# Reading a nanobody interface, mutant by mutant

The target is an MmcQ/YjbR family DNA-binding protein.

Target sequence: MKAGQAAVRKWEAVREFALGLPEAVEDHPWGPEDCVMKVNKKIFVFLGNTDGPQPPGLSVKLKDEALHGHALTAPGAEPTGYGLGRSGWVSVPLGEKGAPSLQVLCEWVEESYRTVALKRHVKELDARIEANG

Starting nanobody, numbered sequentially along the chain: QVQLQESGGGLVQAGGSLRLSCTTSGRTPRRARVSWFRQAPGEEREFVGAILLSVDIAYYADSVKGRFTISRDNAKNTFYLQMNSLKTEDTAVYYCAARSESGGLTEEYYEYWGQGTQVTVSS

Computed backbone of the complex, before any changes:
């Protein structure tokens, strides 16, 4: 019961973080229960919905080899299906014991964004981070 | 702009332990990766492990996983490589290296290097 609420809160916080990145938009390409975040028409996060029987999870593109290898050590983590794992995508359930912290999840989301976004979007993100110091 | 200096190398018997230190100076970027590499004579530098400073996450080469641990001082200017259950094949010069960009685990991705410290595992 408490673990399920924590996973939903992480999911919501990740969604809010992703939407805050420059030019990020939310889309539902497979129906209202499937959430993705896009930049420049490309997906940088898959966010499963919270309404189904499955616990919440996320998938991110991690081409940095150290971060990718670390992400695969998270409980229940797998290379993303449908061949996406070969492109650096990792899927992580958020309801498992030992699920990554919000700080780690947001770092993965930012890395995925930086991999997918245009240089000008990354420059804007960098400028925001420098301003906040 | 980052300067790195290793220390703590030496001679140790197989099965023993040793802790290396890497002291950094200068400005370390938020997303910096600090890594340990090693080089045996006649070999290329080999990735040992890395720590991503923004989240304090460490990742290790398979050959050292479970035996070596990377950590850092609360002051955040010193990084450690704790080496346990040492084997003769761990004999090498150990280097601390740093980079700010995302990338792979081979030496060409790293901008800043220390001078190295020798670790010799006997027997």
């Amino acid at each position: 019961m408490k673990a399920g609420q924590a996973a939903v809160r992480k999911w919501e916080a990740v969604r809010e973080f992703a939407l805050g990145l420059p030019e990020a938009v939310e889309d539902h390409p497979w129906g209202p229960e499937d959430c993705v975040m896009k930049v420049n028409k490309k997906i940088f996060v898959f966010l499963g919905n919270t309404d189904g029987p499955q616990p919440p999870g996320l998938s991110v593109k991690l081409k940095d080899e150290a971060l990718h290898g670390h992400a695969l050590t998270a409980p229940g983590a797998e290379p993303t299906g449908y061949g996406l794992g070969r492109s650096g995508w990792v899927s992580v359930p958020l309801g498992e014991k030992g699920a990554p912290s919000l700080q780690v999840l947001c770092e993965w989301v930012e890395e995925s964004y930086r991999t997918v976004a245009l240089k000008r979007h990354v420059k804007e993100l960098d400028a925001r981070i420098e301003a906040n110091g | 702009q980052v300067q790195l200096q290793e220390s703590g190398g030496g001679l140790v018997q197989a099965g023993g332990s040793l802790r290396l230190s890497c002291t950094t100076s200068g400005r370390t970027p938020r997303r910096a990766r600090v890594s340990w590499f090693r080089q045996a004579p006649g070999e290329e530098r080999e990735f040992v492990g890395a720590i991503l400073l923004s989240v304090d996450i460490a990742y290790y080469a398979d050959s050292v996983k479970g035996r070596f641990t990377i950590s850092r001082d609360n002051a955040k200017n010193t990084f450690y490589l704790q080496m346990n259950s040492l084997k003769t094949e761990d004999t090498a010069v150990y280097y601390c290296a740093a980079r700010s960009e995302s990338g792979g685990l081979t030496e060409e991705y790293y901008e800043y290097w220390g001078q190295g410290t020798q670790v010799t595992v006997s027997s």

All structures and binding effects here come from computation rather than measurement.

## V55I + G104K

The binder's V55, in CDR2, rests against target Q103 and E107, while its G104, in CDR3, only grazes target E65. Would V55I + G104K likely compromise the binder's hold?

Prediction: Unlikely; the hold would probably tighten, and both mutations carry forward.

I55 also reaches target V104, while K104 stays peripheral and a few neighboring contacts drop away. Fuller hydrophobic packing may explain the gain, but this pair cannot separate the two effects.

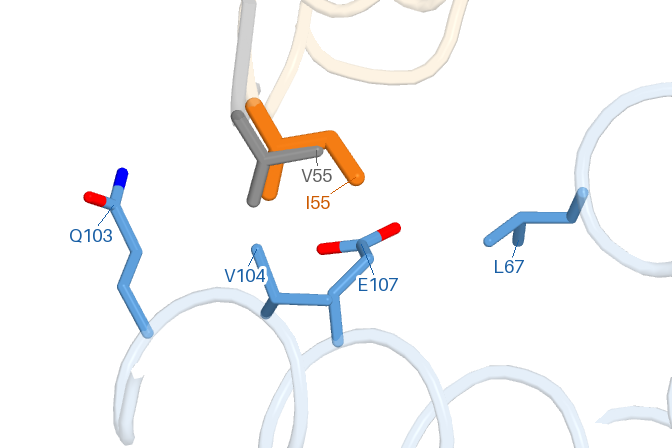
V55I near target L67, Q103, V104 and E107, with the old side chain gray, the new one orange and target residues blue. Dashes in these pictures mark polar contacts in a single prediction; the text follows the consensus of the predictions, so the two can differ.

## S102R

In CDR3, the binder's S102 touches target D64 and hydrogen-bonds to E111. Does S102R improve on the best design so far?

Prediction: No, it makes a worse binder.

R102 forms salt bridges with target E107 and E111, but binder R31 loses its bridges to E107 and E110, and binder R33 its bridge to E111. The new arginine seems to compete for acids that already have partners.

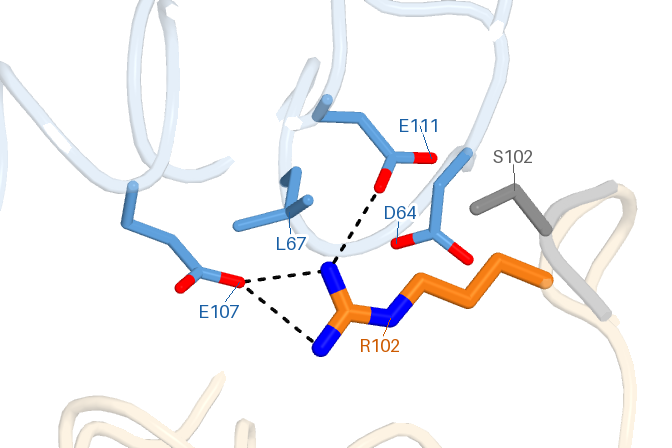
S102R among target D64, L67, E107 and E111.

## Y59N

The binder's Y59, in CDR2, lies against A66 and G69 on a target helix. Which direction does binding move with Y59N?

Prediction: Downward.

N59 keeps touching target A66 and hydrogen-bonds to its backbone, but no longer reaches G69. Small residues leave a helix surface open, and a broad ring probably covers it better than a short amide.

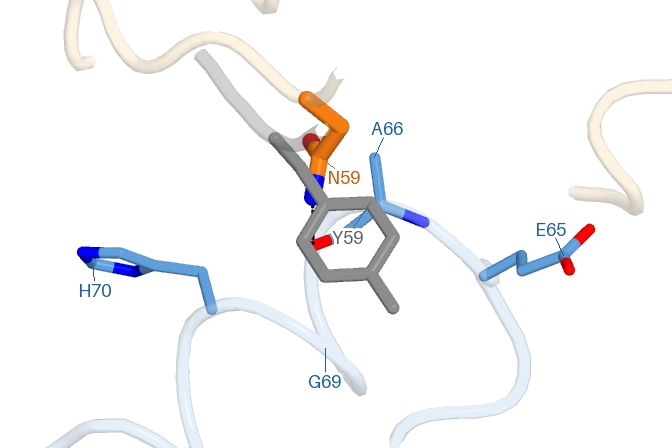
Y59N beside target A66, G69 and H70.

## S102H + G103E

The binder's S102 hydrogen-bonds to target E111, and its G103 pairs backbone to backbone with target E65. If the S102H + G103E mutant were made, would it lose grip?

Prediction: Yes, its grip would loosen greatly.

No reliable bound arrangement emerges, so there are no new contacts to read. Two larger side chains may crowd CDR3, and the acidic target surface may repel the glutamate.

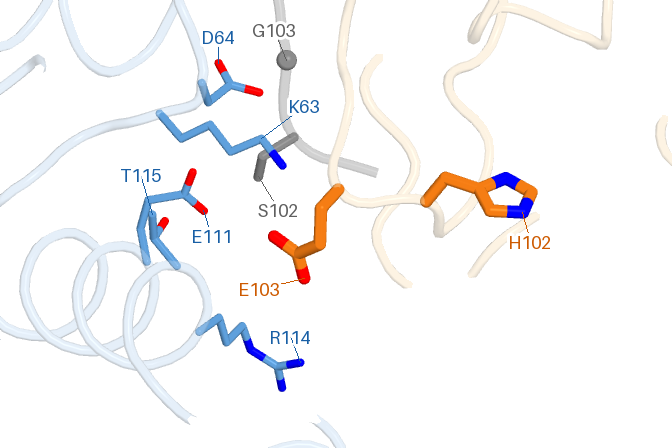
S102H + G103E laid onto the earlier design's pose, near target K63, D64 and E111.

## L52W + Y59K

In CDR2, the binder's L52 meets target L67, and its Y59 covers target A66 and G69. Would L52W + Y59K likely compromise the hold?

Prediction: Yes, and severely.

The mutant cannot be placed on the target with confidence. Tryptophan may be too bulky, and lysine offers a flexible, charged chain in place of a flat ring. Either or both could be responsible.

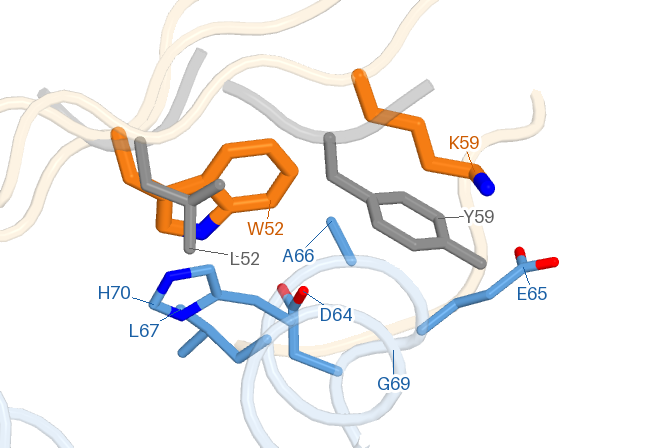
L52W + Y59K with target A66, L67, G69 and H70.

## R31S + S102K

The binder's R31, in CDR1, forms salt bridges with target E107, E110 and E111, and its S102 also bonds to E111. Does R31S + S102K make this a better binder?

Prediction: No, a far worse one.

Net charge is unchanged, yet the binding geometry becomes uncertain. This suggests that the placement of a positive charge matters, although the blame cannot be divided between the mutations.

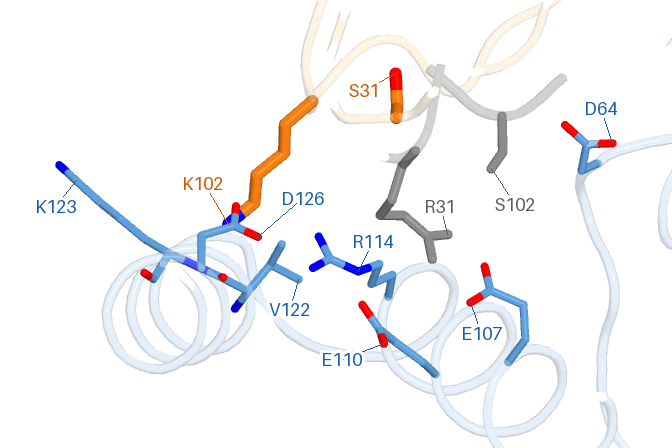
R31S + S102K overlaid on the earlier design's pose, near target D64, E107, E110 and R114.

## G103Q

The binder's G103 holds target E65 through a hydrogen bond between their backbones. Which way does binding move with G103Q alone?

Prediction: Steeply downward.

This single change leaves no trustworthy model of the complex. Glycine fits tight spaces and adopts backbone angles that other residues resist, and CDR3 probably needs one of those properties here.

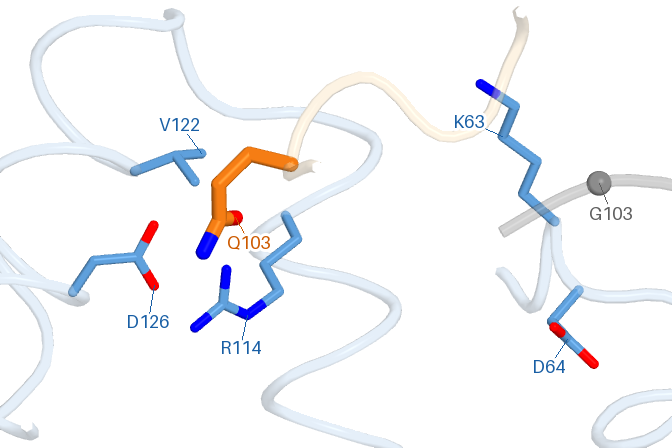
G103Q placed on the earlier design's pose, near target K63, D64 and R114.

## I57A

The binder's I57, in CDR2, leans on target H70. Would the I57A mutant lose grip on the target?

Prediction: No, its grip would tighten considerably. I57A joins V55I + G104K in the best design so far.

A57 still touches target H70, while binder L52 now reaches H70 too and binder I55 reaches target L67. Less bulk apparently lets CDR2 settle against the helix, outweighing the loss of binder R33's salt bridge to target E111 and binder S54's hydrogen bond to target E107.

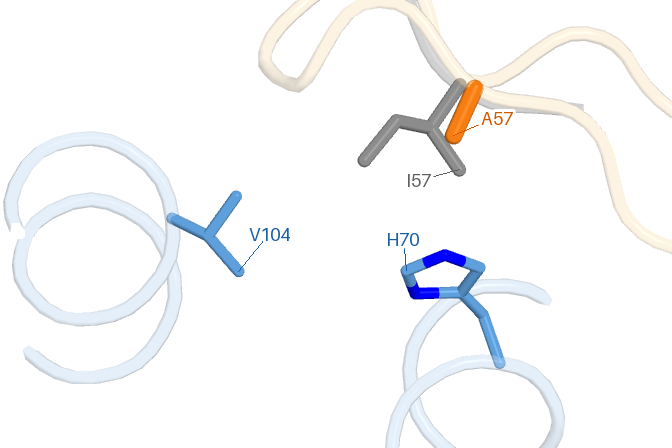
I57A next to target H70 and V104.

## G103T

In this new background, binder G103 retains its backbone bond to target E65. Is G103T likely to compromise the hold?

Prediction: Yes, by a wide margin.

T103 keeps that bond and touches target K63, and binder K104 gains a salt bridge to target E65. These contacts do not explain the loss. A branched residue may strain a loop suited to glycine.

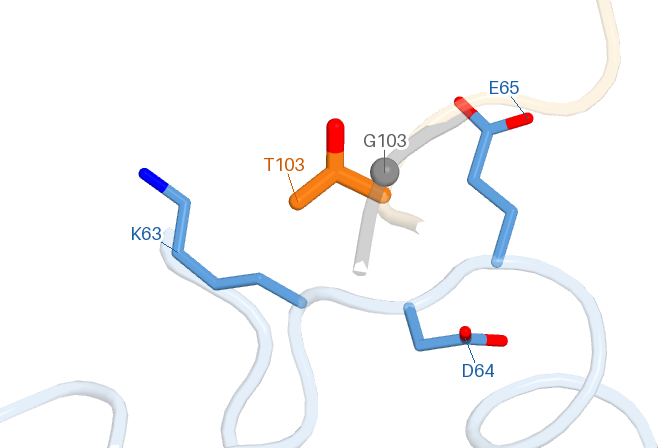
G103T alongside target K63, D64 and E65.

## R31S + S54H

Binder R31 now pairs with target E111 and lies against the like-charged R114, while binder S54, in CDR2, touches target E107. Does R31S + S54H make a better binder?

Prediction: No, a much worse one.

H54 stays on target E107 and adds a backbone hydrogen bond to target Q103, but S31 makes no lasting contact. Binder R30 also loses target E107, and binder I55 loses target L67. Weaker charge pairing is a plausible cause, though the histidine may contribute.

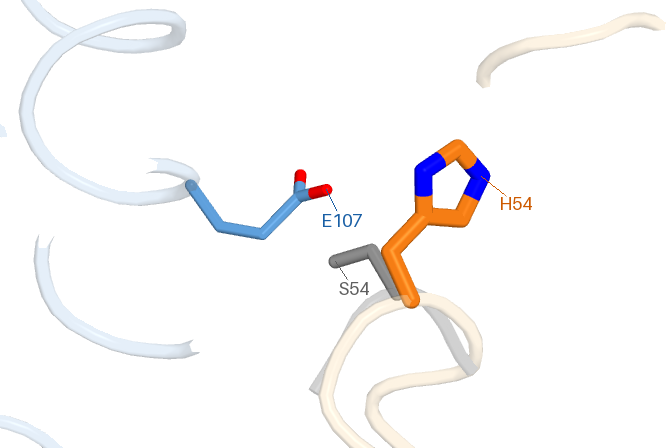
The S54H mutation beside target E107.

## S54T

Binder S54 sits against target E107 without a hydrogen bond. Where does binding go with S54T?

Prediction: Nowhere; it stays roughly flat, and serine is retained.

T54 hydrogen-bonds to target E107 and makes a backbone bond to target Q103. Such bonds may bring little net benefit because they replace bonds to water.

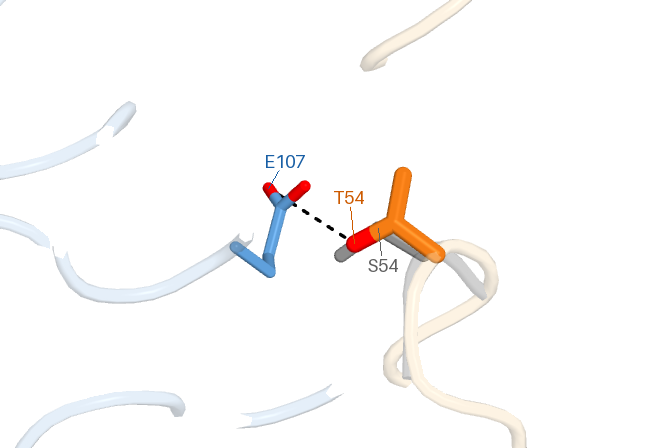
S54T facing target E107.

## R33N + A50F

The binder's R33, in CDR1, forms a salt bridge with D64 in a target loop, and its A50, in CDR2, just brushes target A66. Would the R33N + A50F mutant lose grip?

Prediction: Yes, its grip would loosen sharply.

No dependable pose results. Phenylalanine may not fit the space around alanine, but its effect cannot be separated from that of the asparagine.

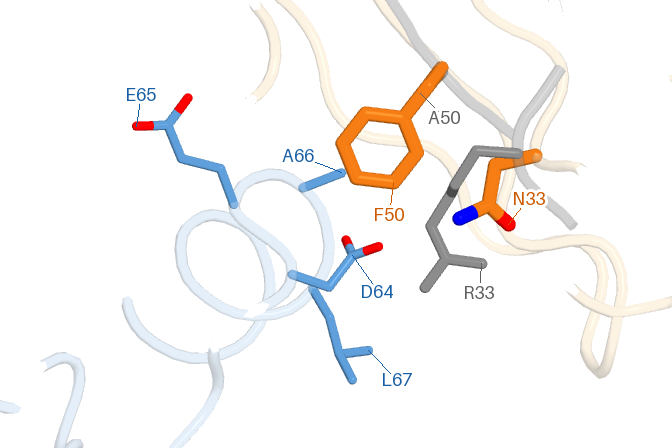
R33N + A50F superimposed on the earlier design's pose, near target D64, E65, A66 and L67.

## I55Y

Binder I55 nestles among target L67, H70, V104 and E107. Would I55Y likely compromise the hold?

Prediction: Yes, it would probably weaken.

Y55 finds no stable contact. Elsewhere the interface shifts, with binder R33 regaining target E111 and binder R30 exchanging its bridge to target E107 for contact with I129. The ring is probably too large for this recess.

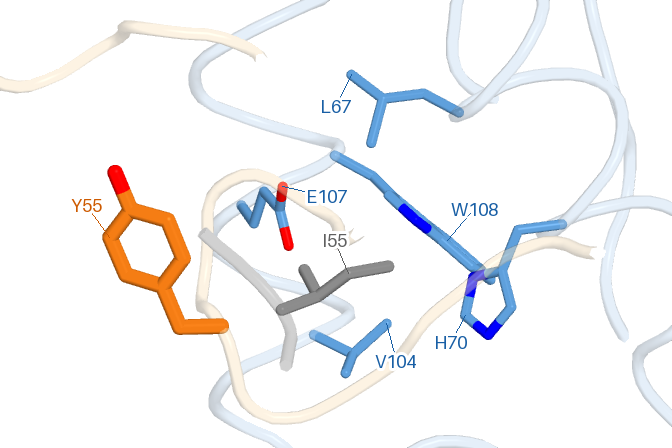
I55Y with target L67, H70, V104 and E107.

## R30D + G103N

The binder's R30, in CDR1, bridges to target E107 and E110, and its G103 bonds to the backbone of target E65. Does R30D + G103N improve the binder?

Prediction: No, it makes it far worse.

The mutant's position on the target is unresolved. Aspartate would face two like charges, and replacing this glycine has already been costly, so both mutations are suspects.

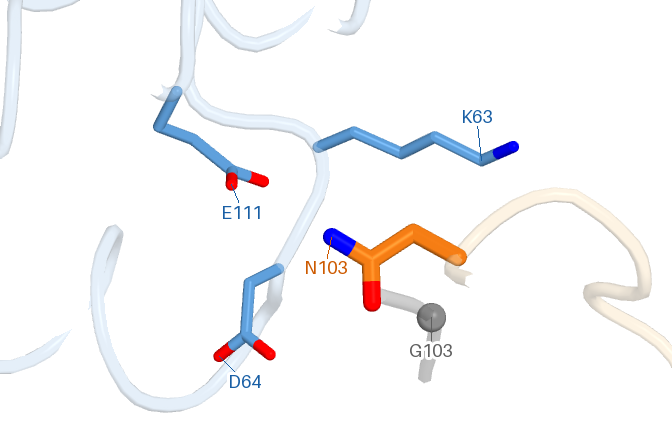
G103N laid onto the earlier design's pose, near target K63, D64 and E111.

## I55V

Binder I55 spans L67 and H70 on one target helix and V104 and E107 on another. Which direction does binding move with I55V?

Prediction: Downward.

V55 touches the same four residues, but with one carbon fewer it presumably fills the space less snugly. Taken with the tyrosine result, this points to a preference for isoleucine's intermediate size.

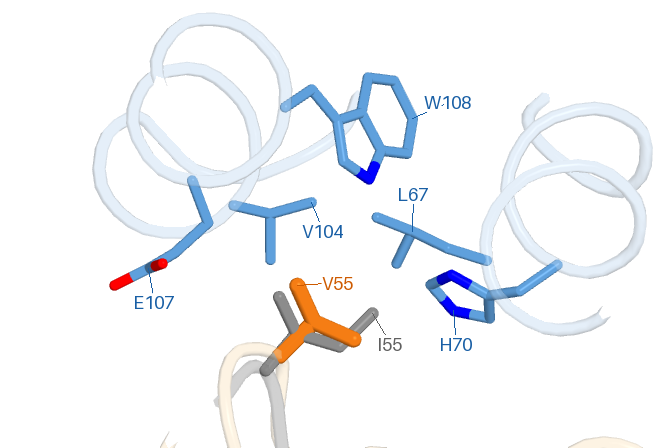
I55V amid target L67, H70, V104 and E107.

## R33V

Binder R33 shares target D64 with binder R99, each forming a salt bridge. If the R33V mutant were made, would it lose grip?

Prediction: No, its grip would tighten. R33V enters the best design so far.

V33 hardly reaches target D64, but binder G103 gains a backbone hydrogen bond to that aspartate. With R99 already supplying a charge, a second arginine may cost more in crowding and lost hydration than it returns.

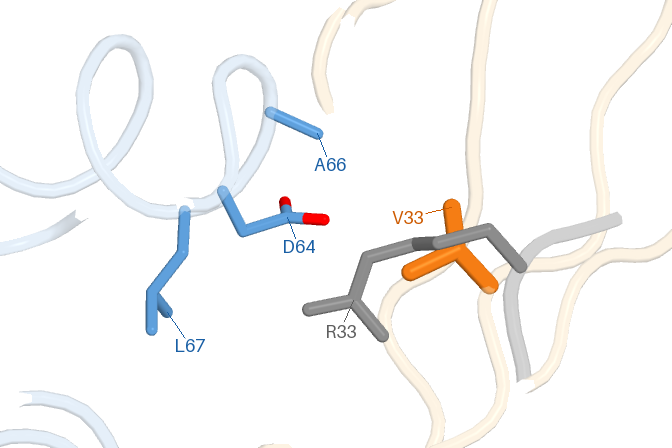
R33V near target D64, A66 and L67.

## R30Y

Binder R30 pairs with target E107 and E110, while sitting close to the target's positive R114. Would R30Y likely compromise the hold?

Prediction: Yes, it likely would.

Y30 hydrogen-bonds to target E110 and R114 and rests on I129. These contacts apparently cannot make up for the salt bridges, even with the nearby repulsion removed.

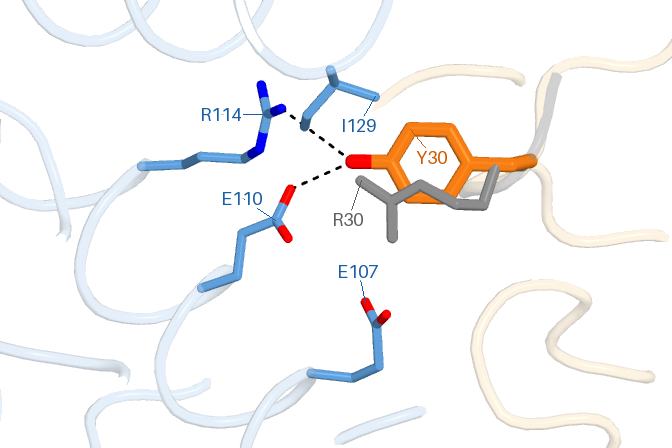
R30Y among target E107, E110, R114 and I129.

## V33N + K104N

The binder's V33 and K104 only skim target D64 and E65, respectively. Does V33N + K104N make this a better binder?

Prediction: No, a worse one.

Both asparagines remain marginal contacts, and binder S102 loses touch with target K63. The contacts explain little; altered loop shape or reduced positive charge could be involved.

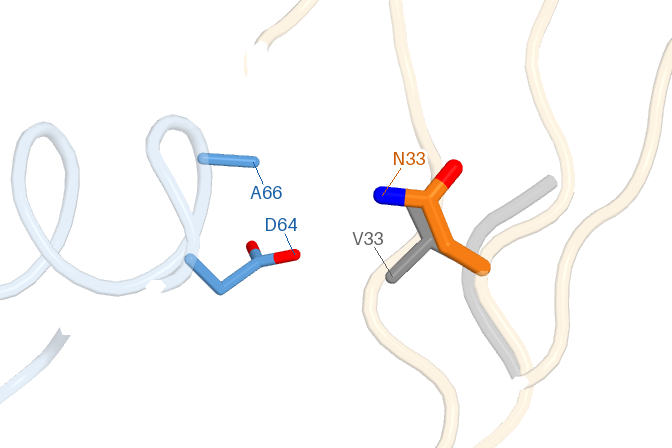
V33N beside target D64 and A66.

## What this target wants from a binder

The best design overall carries R33V + V55I + I57A + G104K and is predicted to bind far better than the start, with a confidently modelled interface.

Final sequence: QVQLQESGGGLVQAGGSLRLSCTTSGRTPRRAVVSWFRQAPGEEREFVGAILLSIDAAYYADSVKGRFTISRDNAKNTFYLQMNSLKTEDTAVYYCAARSESGKLTEEYYEYWGQGTQVTVSS

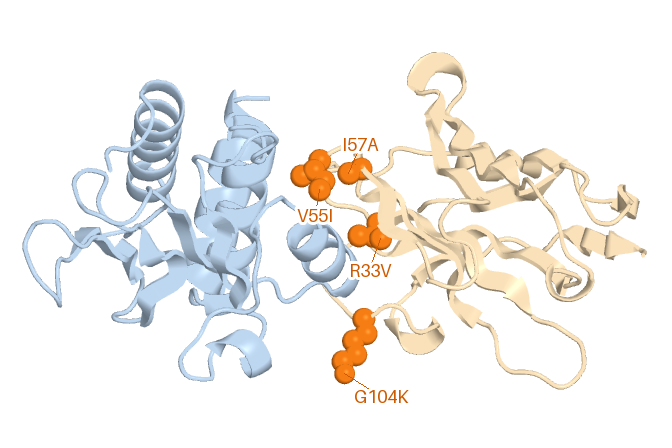
The whole final complex, with the target pale blue, the binder pale orange and side chains that differ from the start as orange spheres.

The predictions favor well-placed positive charge. Binder R30 and R31 meet the target's acidic helix at E107, E110 and E111, while binder R99, never varied here, pairs with target D64. More arginine is not always helpful: serine does better at binder position 102, and valine at 33.

Against target A66, L67, G69, H70 and V104, they favor closely fitted, largely hydrophobic side chains in CDR2: leucine at 52, isoleucine at 55, a small alanine at 57 and tyrosine's ring at 59. Position 54 accepts serine or threonine.

In CDR3, they favor glycine at 103, whose backbone bonds to target D64 and E65, with binder L105 lying against target E65 and A66. The contribution of binder K104 is never isolated.

The changes predicted to be worth avoiding are replacing that glycine, removing the arginines at binder positions 30 and 31, and adding bulky rings to CDR2, although several of these are tested only in pairs.